# Designing a minibinder against CcmA

The target is cell shape determination protein CcmA from Candidatus Berkelbacteria.

Target sequence: MRIGTPENGEGTVVGANVRLQGTLKDTQDITVHGTVEGDVVSSKSVFITESATVKGPVIGETVTIGGTVKGSIEAKVKLEILPSGKVSGSIAAATLIINAGAQFNGKCGMQVDSKETHTKSEEKTDVSGSKFDTSKEIAEPIAPIEKEKTDFELE

Starting binder sequence: GWRADIPLADVEGADGLEMDFRASMRVPAAAVPRAARRAIRRRINDDEVEVEFWLKVRPEDGKLRVEGDDEDLKDIALAFVDRLLAPRRKRSQ

Predicted starting complex, target first:
């Protein structure tokens, strides 16, 4: 067991010199260093590294973004955007960590629900930036208020 | 098109893999057979060219079935699959 390394010894790795257009599904981890246009779906972790660009849905239990993603991200358990990460589009995750330096422009939902369609019909609100960081409308029902302790106990 | 099978015993966890994509990648120009020149998308530099091929990979009956569209690129595409799956290869001899 090689313990001292990030636990990724069993997944698929897309190299930096590669561009894929289509679907990549795996029940193990997926690490992307190159470019993927289309679906990246893992039952476990997806790492999009600093050199990578993904356009299209990224789905996993845990998703870590160090590169560029345009499209939707669904992380069943946790999404982390590293300082080098740049995300444009929609995010849905049970836990979201956005590190200092990371860039995110789009919508965020905190429940991992069935992905509905956010095909971007928001342009008429004219507010497309990251103006929002807390409740305007999209995520309002849930997080900001801090009474989360009651509703759950989900734990 | 062409088809190849990789024993699942050689690749850990491959029974959950499903891939269907067109790949473009840089390869040494010398690695492209003359019959496959039509698959070259462009020349990257003096030593490398870009090729493009379709691949479908899925598990079937204890093996990982790999299919591709260009028989002249079969060896290049299989080498590419081997690199994609390198983290899950059991290398113990």
């Amino acid at each position: 067991m090689r313990i001292g390394t990030p636990e990724n010894g069993e997944g698929t790795v897309v190299g930096a010199n590669v561009r894929l257009q289509g679907t990549l599904k795996d029940t193990q981890d997926i690490t992307v260093h190159g470019t993927v246009e289309g679906d990246v779906v893992s039952s476990k972790s997806v790492f999009i590294t600093e050199s990578a660009t993904v356009k299209g849905p990224v789905i996993g239990e845990t998703v870590t973004i160090g590169g560029t993603v345009k499209g939707s991200i669904e992380a069943k358990v946790k999404l982390e955007i590293l300082p080098s990460g740049k995300v444009s589009g929609s995010i849905a995750a049970a836990t979201l960590i956005i590190n200092a330096g990371a860039q995110f422009n789009g919508k965020c939902g905190m429940q991992v629900d069935s992905k509905e369609t956010h095909t971007k019909s928001e342009e008429k609100t004219d507010v497309s930036g990251s103006k929002f960081d807390t409740s305007k409308e999209i995520a309002e029902p849930i997080a900001p208020i801090e009474k989360e302790k009651t509703d759950f106990e989900l734990e | 098109g062409w088809r190849a099978d990789i024993p699942l015993a050689d690749v850990e966890g491959a029974d959950g893999l499903e891939m269907d994509f067109r790949a473009s990648m840089r390869v040494p120009a010398a690695a492209v057979p003359r019959a496959a020149r039509r698959a070259i998308r462009r020349r990257i530099n003096d030593d490398e060219v870009e090729v493009e091929f379709w691949l479908k990979v899925r598990p079937e009956d204890g093996k990982l079935r790999v299919e591709g569209d260009d028989e002249d690129l079969k060896d290049i595409a299989l080498a590419f699959v081997d690199r994609l799956l390198a983290p899950r290869r059991k290398r113990s001899q």

Every structure and binding effect described here comes from a predictive model, not a laboratory measurement.

## The binder's second strand

The first trial makes M19E and D20Y in the starting binder, where M19 rests against target T12 and L24, and D20 shares a backbone hydrogen bond with target T23. Is this variant expected to keep, gain or lose binding?

It is likely to lose a great deal, and the model finds no reliable placement for it. Burying a charge beside target L24 is a plausible cause, though the tyrosine may contribute. The starting design remains the current lead.

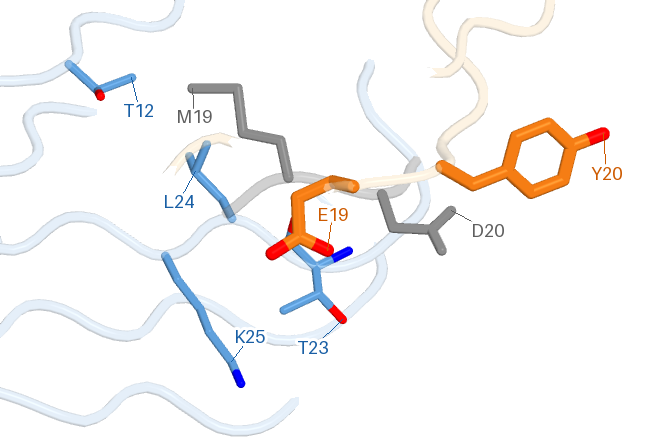
M19E and D20Y near target T12, T23, L24 and K25, with old side chains gray, new ones orange and target residues blue. Only one of the repeated predictions is pictured each time, with dashes for its possible hydrogen bonds; the description keeps to bonds found in a majority of the models.

Next, D20S changes the partner of target T23, and R26G removes a side chain lying against target N17. If we swap these in, does the binder hold on any differently?

Not really, by prediction, and neither is kept. S20 preserves the backbone bond, while G26 only grazes target N17. Neither original side chain seems essential.

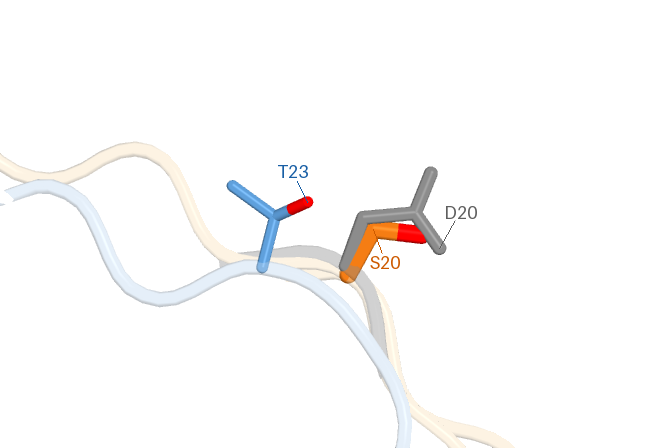
D20S beside target T23.

Binder A23 only brushes target R19 and L20, while binder R26 meets target N17. Is a variant with A23E and R26A predicted to bind more strongly?

No, it appears weaker and is dropped. E23 reaches target V18 and L20, and A26 bonds through its backbone to target N17, but binder L84 loses its contacts with target T12 and V13. A charge pressed against nonpolar residues may unsettle the nearby interface.

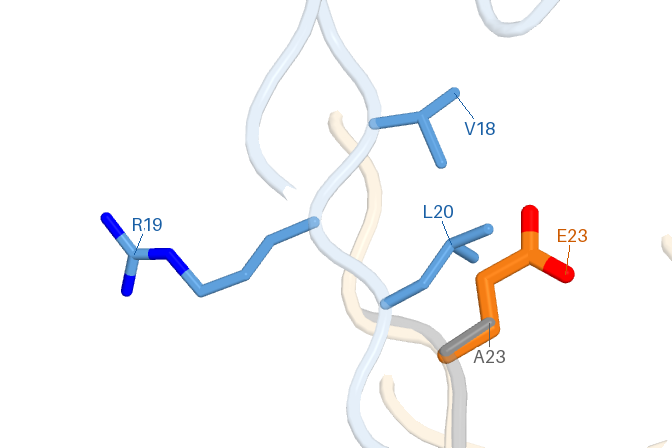
A23E beside target V18, R19 and L20.

Binder S24 touches target R19 and pairs with its backbone, close to where binder R26 meets target N17. Good or bad for binding: S24T with R26P?

Good, the model predicts, and this becomes the current lead. The contacts are unchanged, so they do not explain the gain. Threonine favors strands and proline restricts the backbone, so either might steady the bound shape.

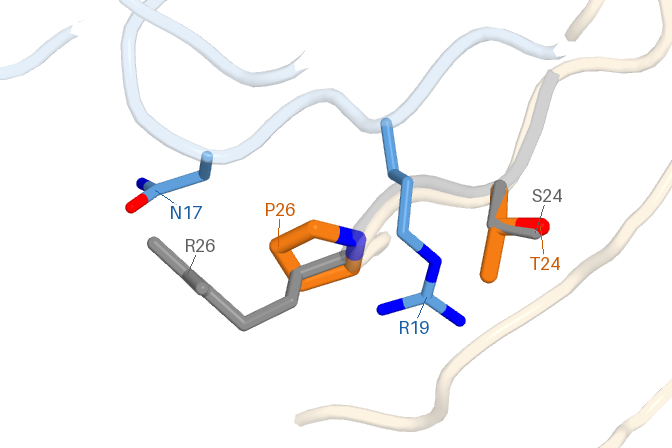
S24T and R26P with target N17 and R19.

## The loops and strands

D10E alters a binder loop residue with no lasting target contact, and P87G replaces a proline resting on target V13. Should we expect binding to hold, rise or fall?

It is likely to rise, and both substitutions join the current lead. Binder E10 makes no steady contact, while G87 forms a backbone hydrogen bond with target E10. Glycine's flexibility may let the loop settle differently, but its effect is not isolated.

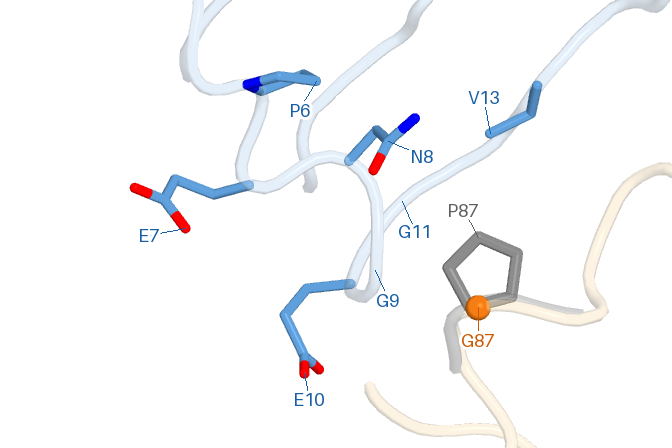
P87G with target residues P6 through G11 and V13.

Binder W2, in the first strand, has no steady target partner, while D20 pairs with target T23. With W2F and D20N, does the binder's grip change?

The predicted grip is much the same, so the current lead stands. F2 finds no partner either, and N20 keeps the backbone bond, which apparently needs no negative side chain.

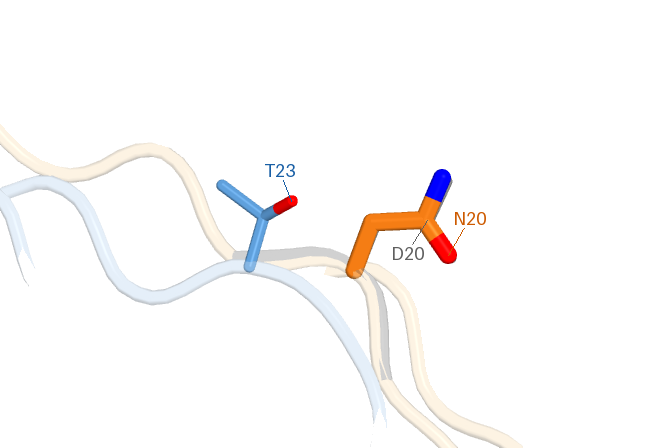
D20N beside target T23.

Neither A4 in the binder's first strand nor A86 in the loop after its helix consistently touches the target. Are A4V and A86P predicted to strengthen binding?

Yes, binding appears stronger, and both are carried forward. P86 now lies against target V13, while V4 makes no steady contact. Binder F21 reaches target L24, and binder R88 trades its hydrogen bond to target T12 for one to the backbone of target G11. Proline may organize the loop, or valine may stabilize the fold.

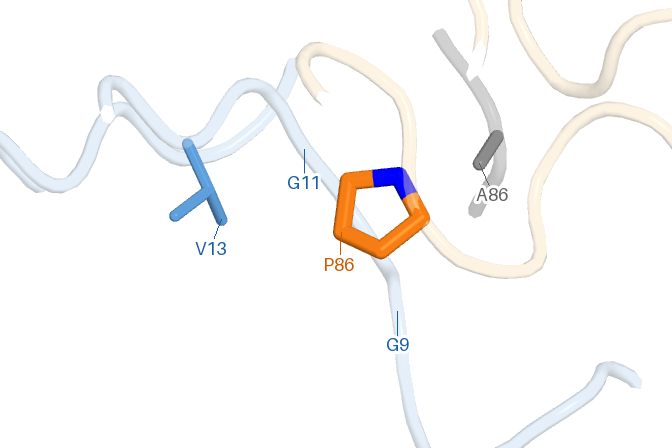
A86P with target G9, G11 and V13.

Binder L17 leans on target D26, and binder P86 on target V13. Is L17I with P86I good or bad for binding?

Neither, in the model, so the pair is set aside. I17 only skims target K25 and D26, and I86 has no lasting contact. This suggests that proline's contact with target V13 is dispensable.

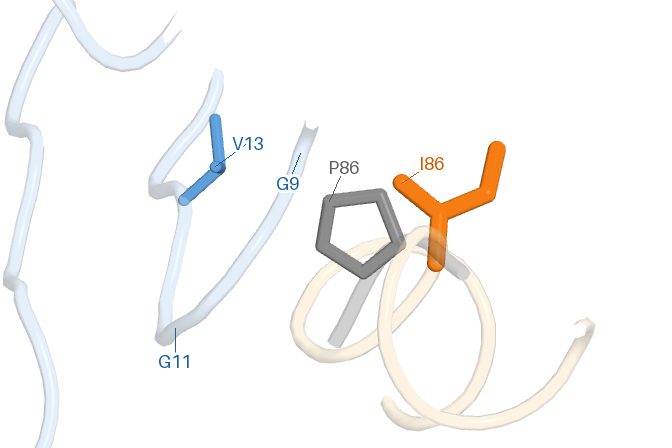
P86I with target G9, G11 and V13.

## The end of the helix and its surroundings

E12A changes a binder loop residue with no steady contact in the current lead. L84M changes a helix residue that touches target V14 and bonds to the backbone of target V13. Is binding expected to be kept, gained or lost?

It is likely to be kept, and the current lead is unchanged. A12 grazes target E10. M84 gives up the contact with target V14 but retains the backbone bond, so another flexible, nonpolar residue seems acceptable here.

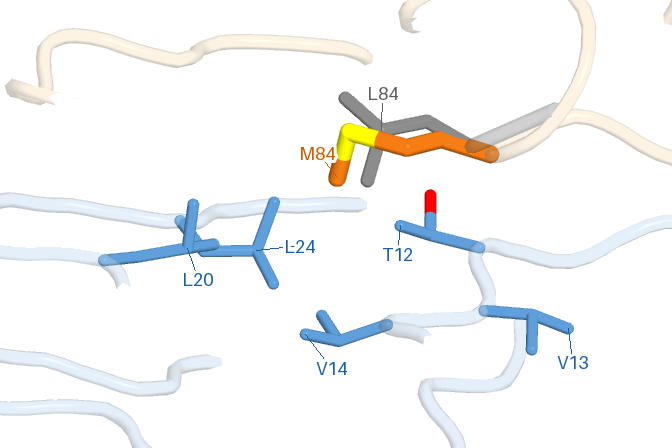
L84M among target T12, V13, V14, L20 and L24.

Binder E18 lies against target K25 and pairs with its backbone, while binder L85 covers target T12. If we introduce E18D and L85E, does the binder hold on differently?

Yes, its predicted hold is far weaker, and the pair is discarded. D18 keeps both contacts, but E85 scarcely reaches target G11 and T12, and binder R88 loses its bond to target G11. Replacing leucine's nonpolar surface with a charge is the likelier cause, although aspartate also suits strands poorly.

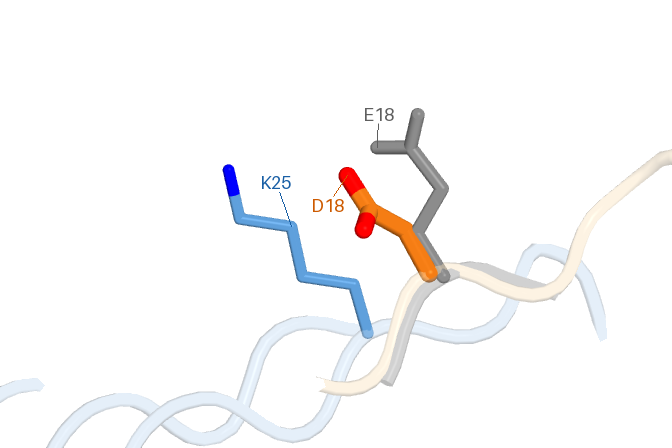
E18D beside target K25.

Binder R22 pairs with the backbone of target Q21, and binder L84 engages target V13 and V14. Is the variant with R22Q and L84P predicted to bind more strongly?

No, it appears far weaker and is not kept. Q22 retains its bond, but P84 loses both partners and the binder shifts. Binder G16 loses its backbone bond to target T27, and a new salt bridge from binder R83 to target D26 does not compensate. Proline lacks a backbone amide hydrogen and probably distorts the helix end.

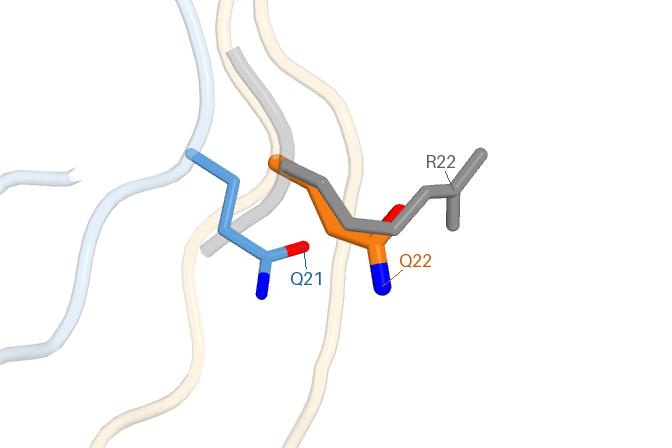
R22Q beside target Q21.

Binder P86 touches target V13. Binder R88 lies against target G11 and Q28, hydrogen bonds to that glycine's backbone and forms a salt bridge with target D26. Good or bad for binding: P86L with R88G?

Bad, by prediction, so the current lead stays. L86 has no steady contact, and G88 merely brushes target N8 and G9. Since position 86 tolerates isoleucine, losing the arginine's reach and charge is the more plausible explanation.

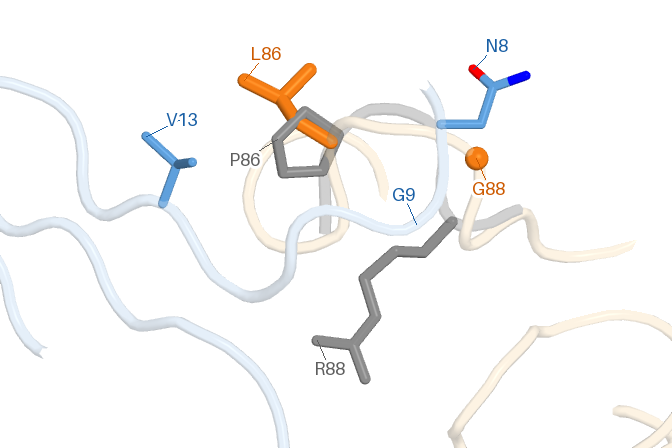
R88G and P86L near target N8, G9 and V13, with the old binder laid onto the new pose.

R22K changes the backbone partner of target Q21, and K90A shortens a binder loop residue with no lasting contact. Would you expect this variant to keep, gain or lose binding?

It is likely to keep it, and neither substitution is adopted. K22 preserves both the positive charge and the backbone bond, while A90 remains unengaged.

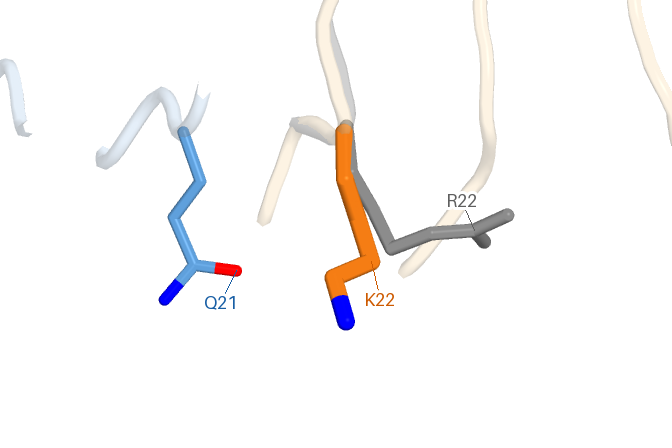
R22K beside target Q21.

L84M returns at the position touching target V13 and V14, now with K90R at the unengaged loop site. Does this swap alter the binder's hold?

Not appreciably in the model, and the current lead stands. M84 keeps the backbone bond and touches target T12, while R90 finds no steady partner. Methionine again looks like an adequate stand-in for leucine.

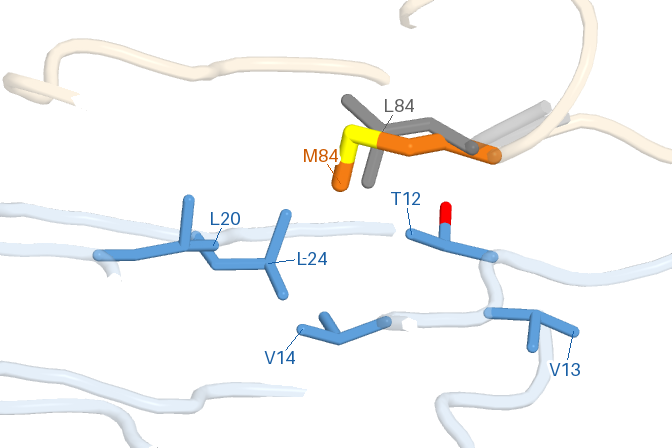
L84M with target T12, V13, V14, L20 and L24.

## Along the paired strands

Binder L17 rests against target D26, and binder E18 pairs with target K25. Are L17N and E18Y predicted to make binding stronger?

No, it appears much weaker, and both are dropped. N17 gains a hydrogen bond to target D26, and Y18 adds contact with target T23 while keeping its hold on target K25. However, binder R88 loses its bond to target G11 and its contact with target Q28. Asparagine may disturb that arginine, or removing the negative charge beside target K25 may be costly.

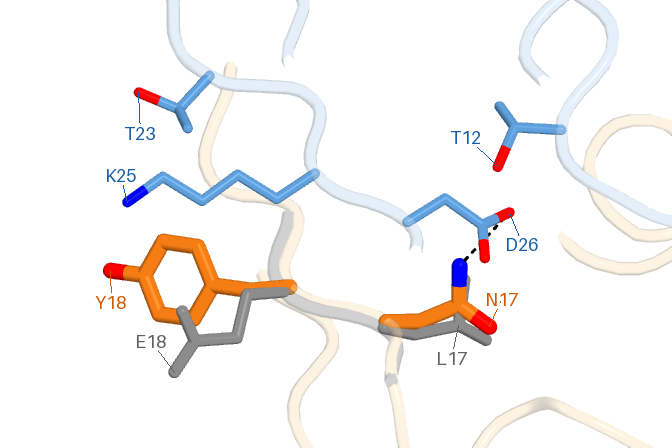
E18Y and L17N with target T12, T23, K25 and D26.

Binder D20 pairs with target T23, and binder M25 sits against target V18. Is D20L with M25R good or bad for binding?

Very bad, the model predicts, with no dependable bound arrangement, so the current lead stays. Arginine probably suits the nonpolar target V18 poorly, though leucine at position 20 cannot be cleared of blame.

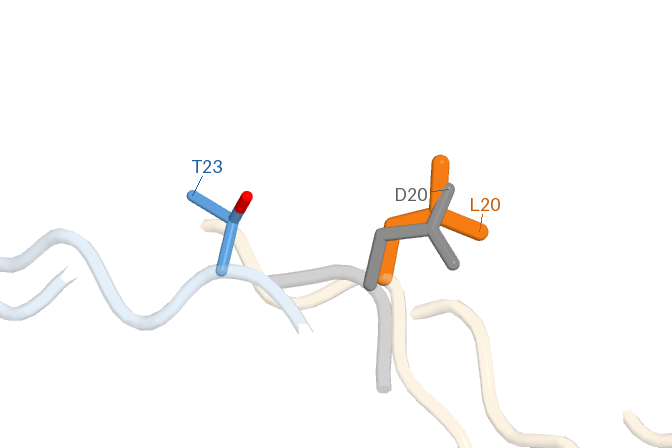
D20L beside target T23.

A9L enlarges a binder loop residue with no steady contact, and D20S again changes the partner of target T23. Is binding expected to hold, improve or decline?

It is likely to hold, and the pair is not carried forward. L9 finds no lasting partner and S20 keeps the backbone bond, further evidence that small polar residues are interchangeable at position 20.

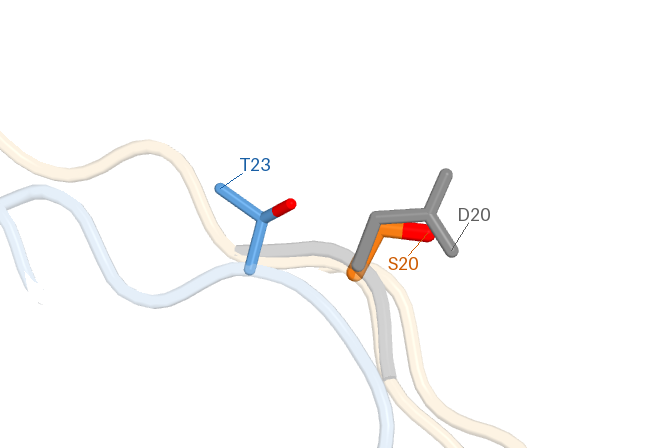
D20S with target T23.

Binder R22 bonds to the backbone of target Q21, and binder L85 rests on target T12. If we swap in R22N and L85Y, does the binder hold on any differently?

Yes, it is predicted to lose much of its hold, and the variant is discarded. N22 keeps the backbone bond, but Y85 hardly meets target G11 and T12, and binder F21 loses contact with target L24. Tyrosine may be too bulky for leucine's place, although the lost charge at position 22 could also matter.

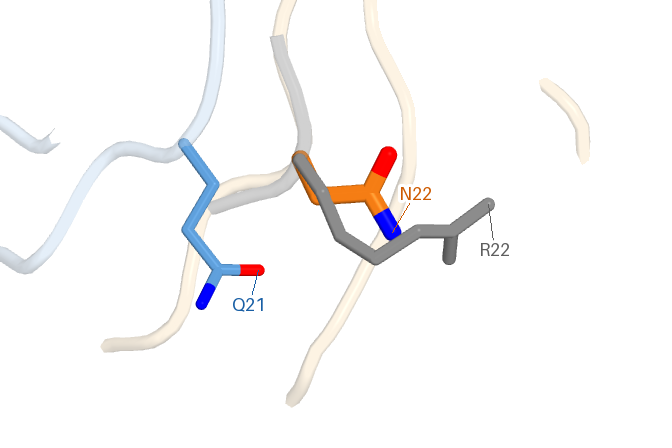
R22N beside target Q21.

## The whole interface

The best design carries A4V, D10E, S24T, R26P, A86P and P87G. It is predicted to bind far better than the start, with a confidently modelled interface.

Final binder sequence: GWRVDIPLAEVEGADGLEMDFRATMPVPAAAVPRAARRAIRRRINDDEVEVEFWLKVRPEDGKLRVEGDDEDLKDIALAFVDRLLPGRRKRSQ

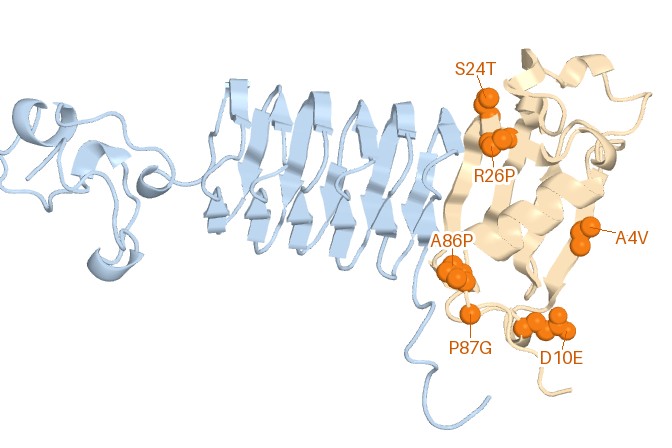
The final complex, with the target pale blue, the binder pale orange and side chains that differ from the start shown as orange spheres.

The predictions favor a binder that lays a strand alongside the target's own, with binder G16, E18, D20, R22 and T24 bonding to the backbones of target T27, K25, T23, Q21 and R19, respectively. Position 20 accepts aspartate, serine or asparagine, and position 22 arginine or lysine. Glutamate at 18 and a positive charge at 22 are the cautious choices, since every variant lacking either fares far worse, though always with a second substitution.

They also favor nonpolar side chains at binder M19, F21, M25, F80, L84 and L85, covering target T12, V14, V18, L20 and L24. Leucine or methionine serves at 84, and leucine or isoleucine at 17. Binder R88 is worth keeping for its salt bridge to target D26 and its backbone partner, target G11. Binder T24, P26, P86 and G87 belong to the favored design, perhaps by shaping its backbone, but none is tested alone.

The substitutions to avoid, judging from these paired changes, are charges at binder positions 19, 23, 25 and 85, proline at 84, tyrosine at 85, asparagine at 17 and glycine at 88. In these predictions, a new contact helps little when the nonpolar patch or the interactions of binder R88 are disturbed along with it.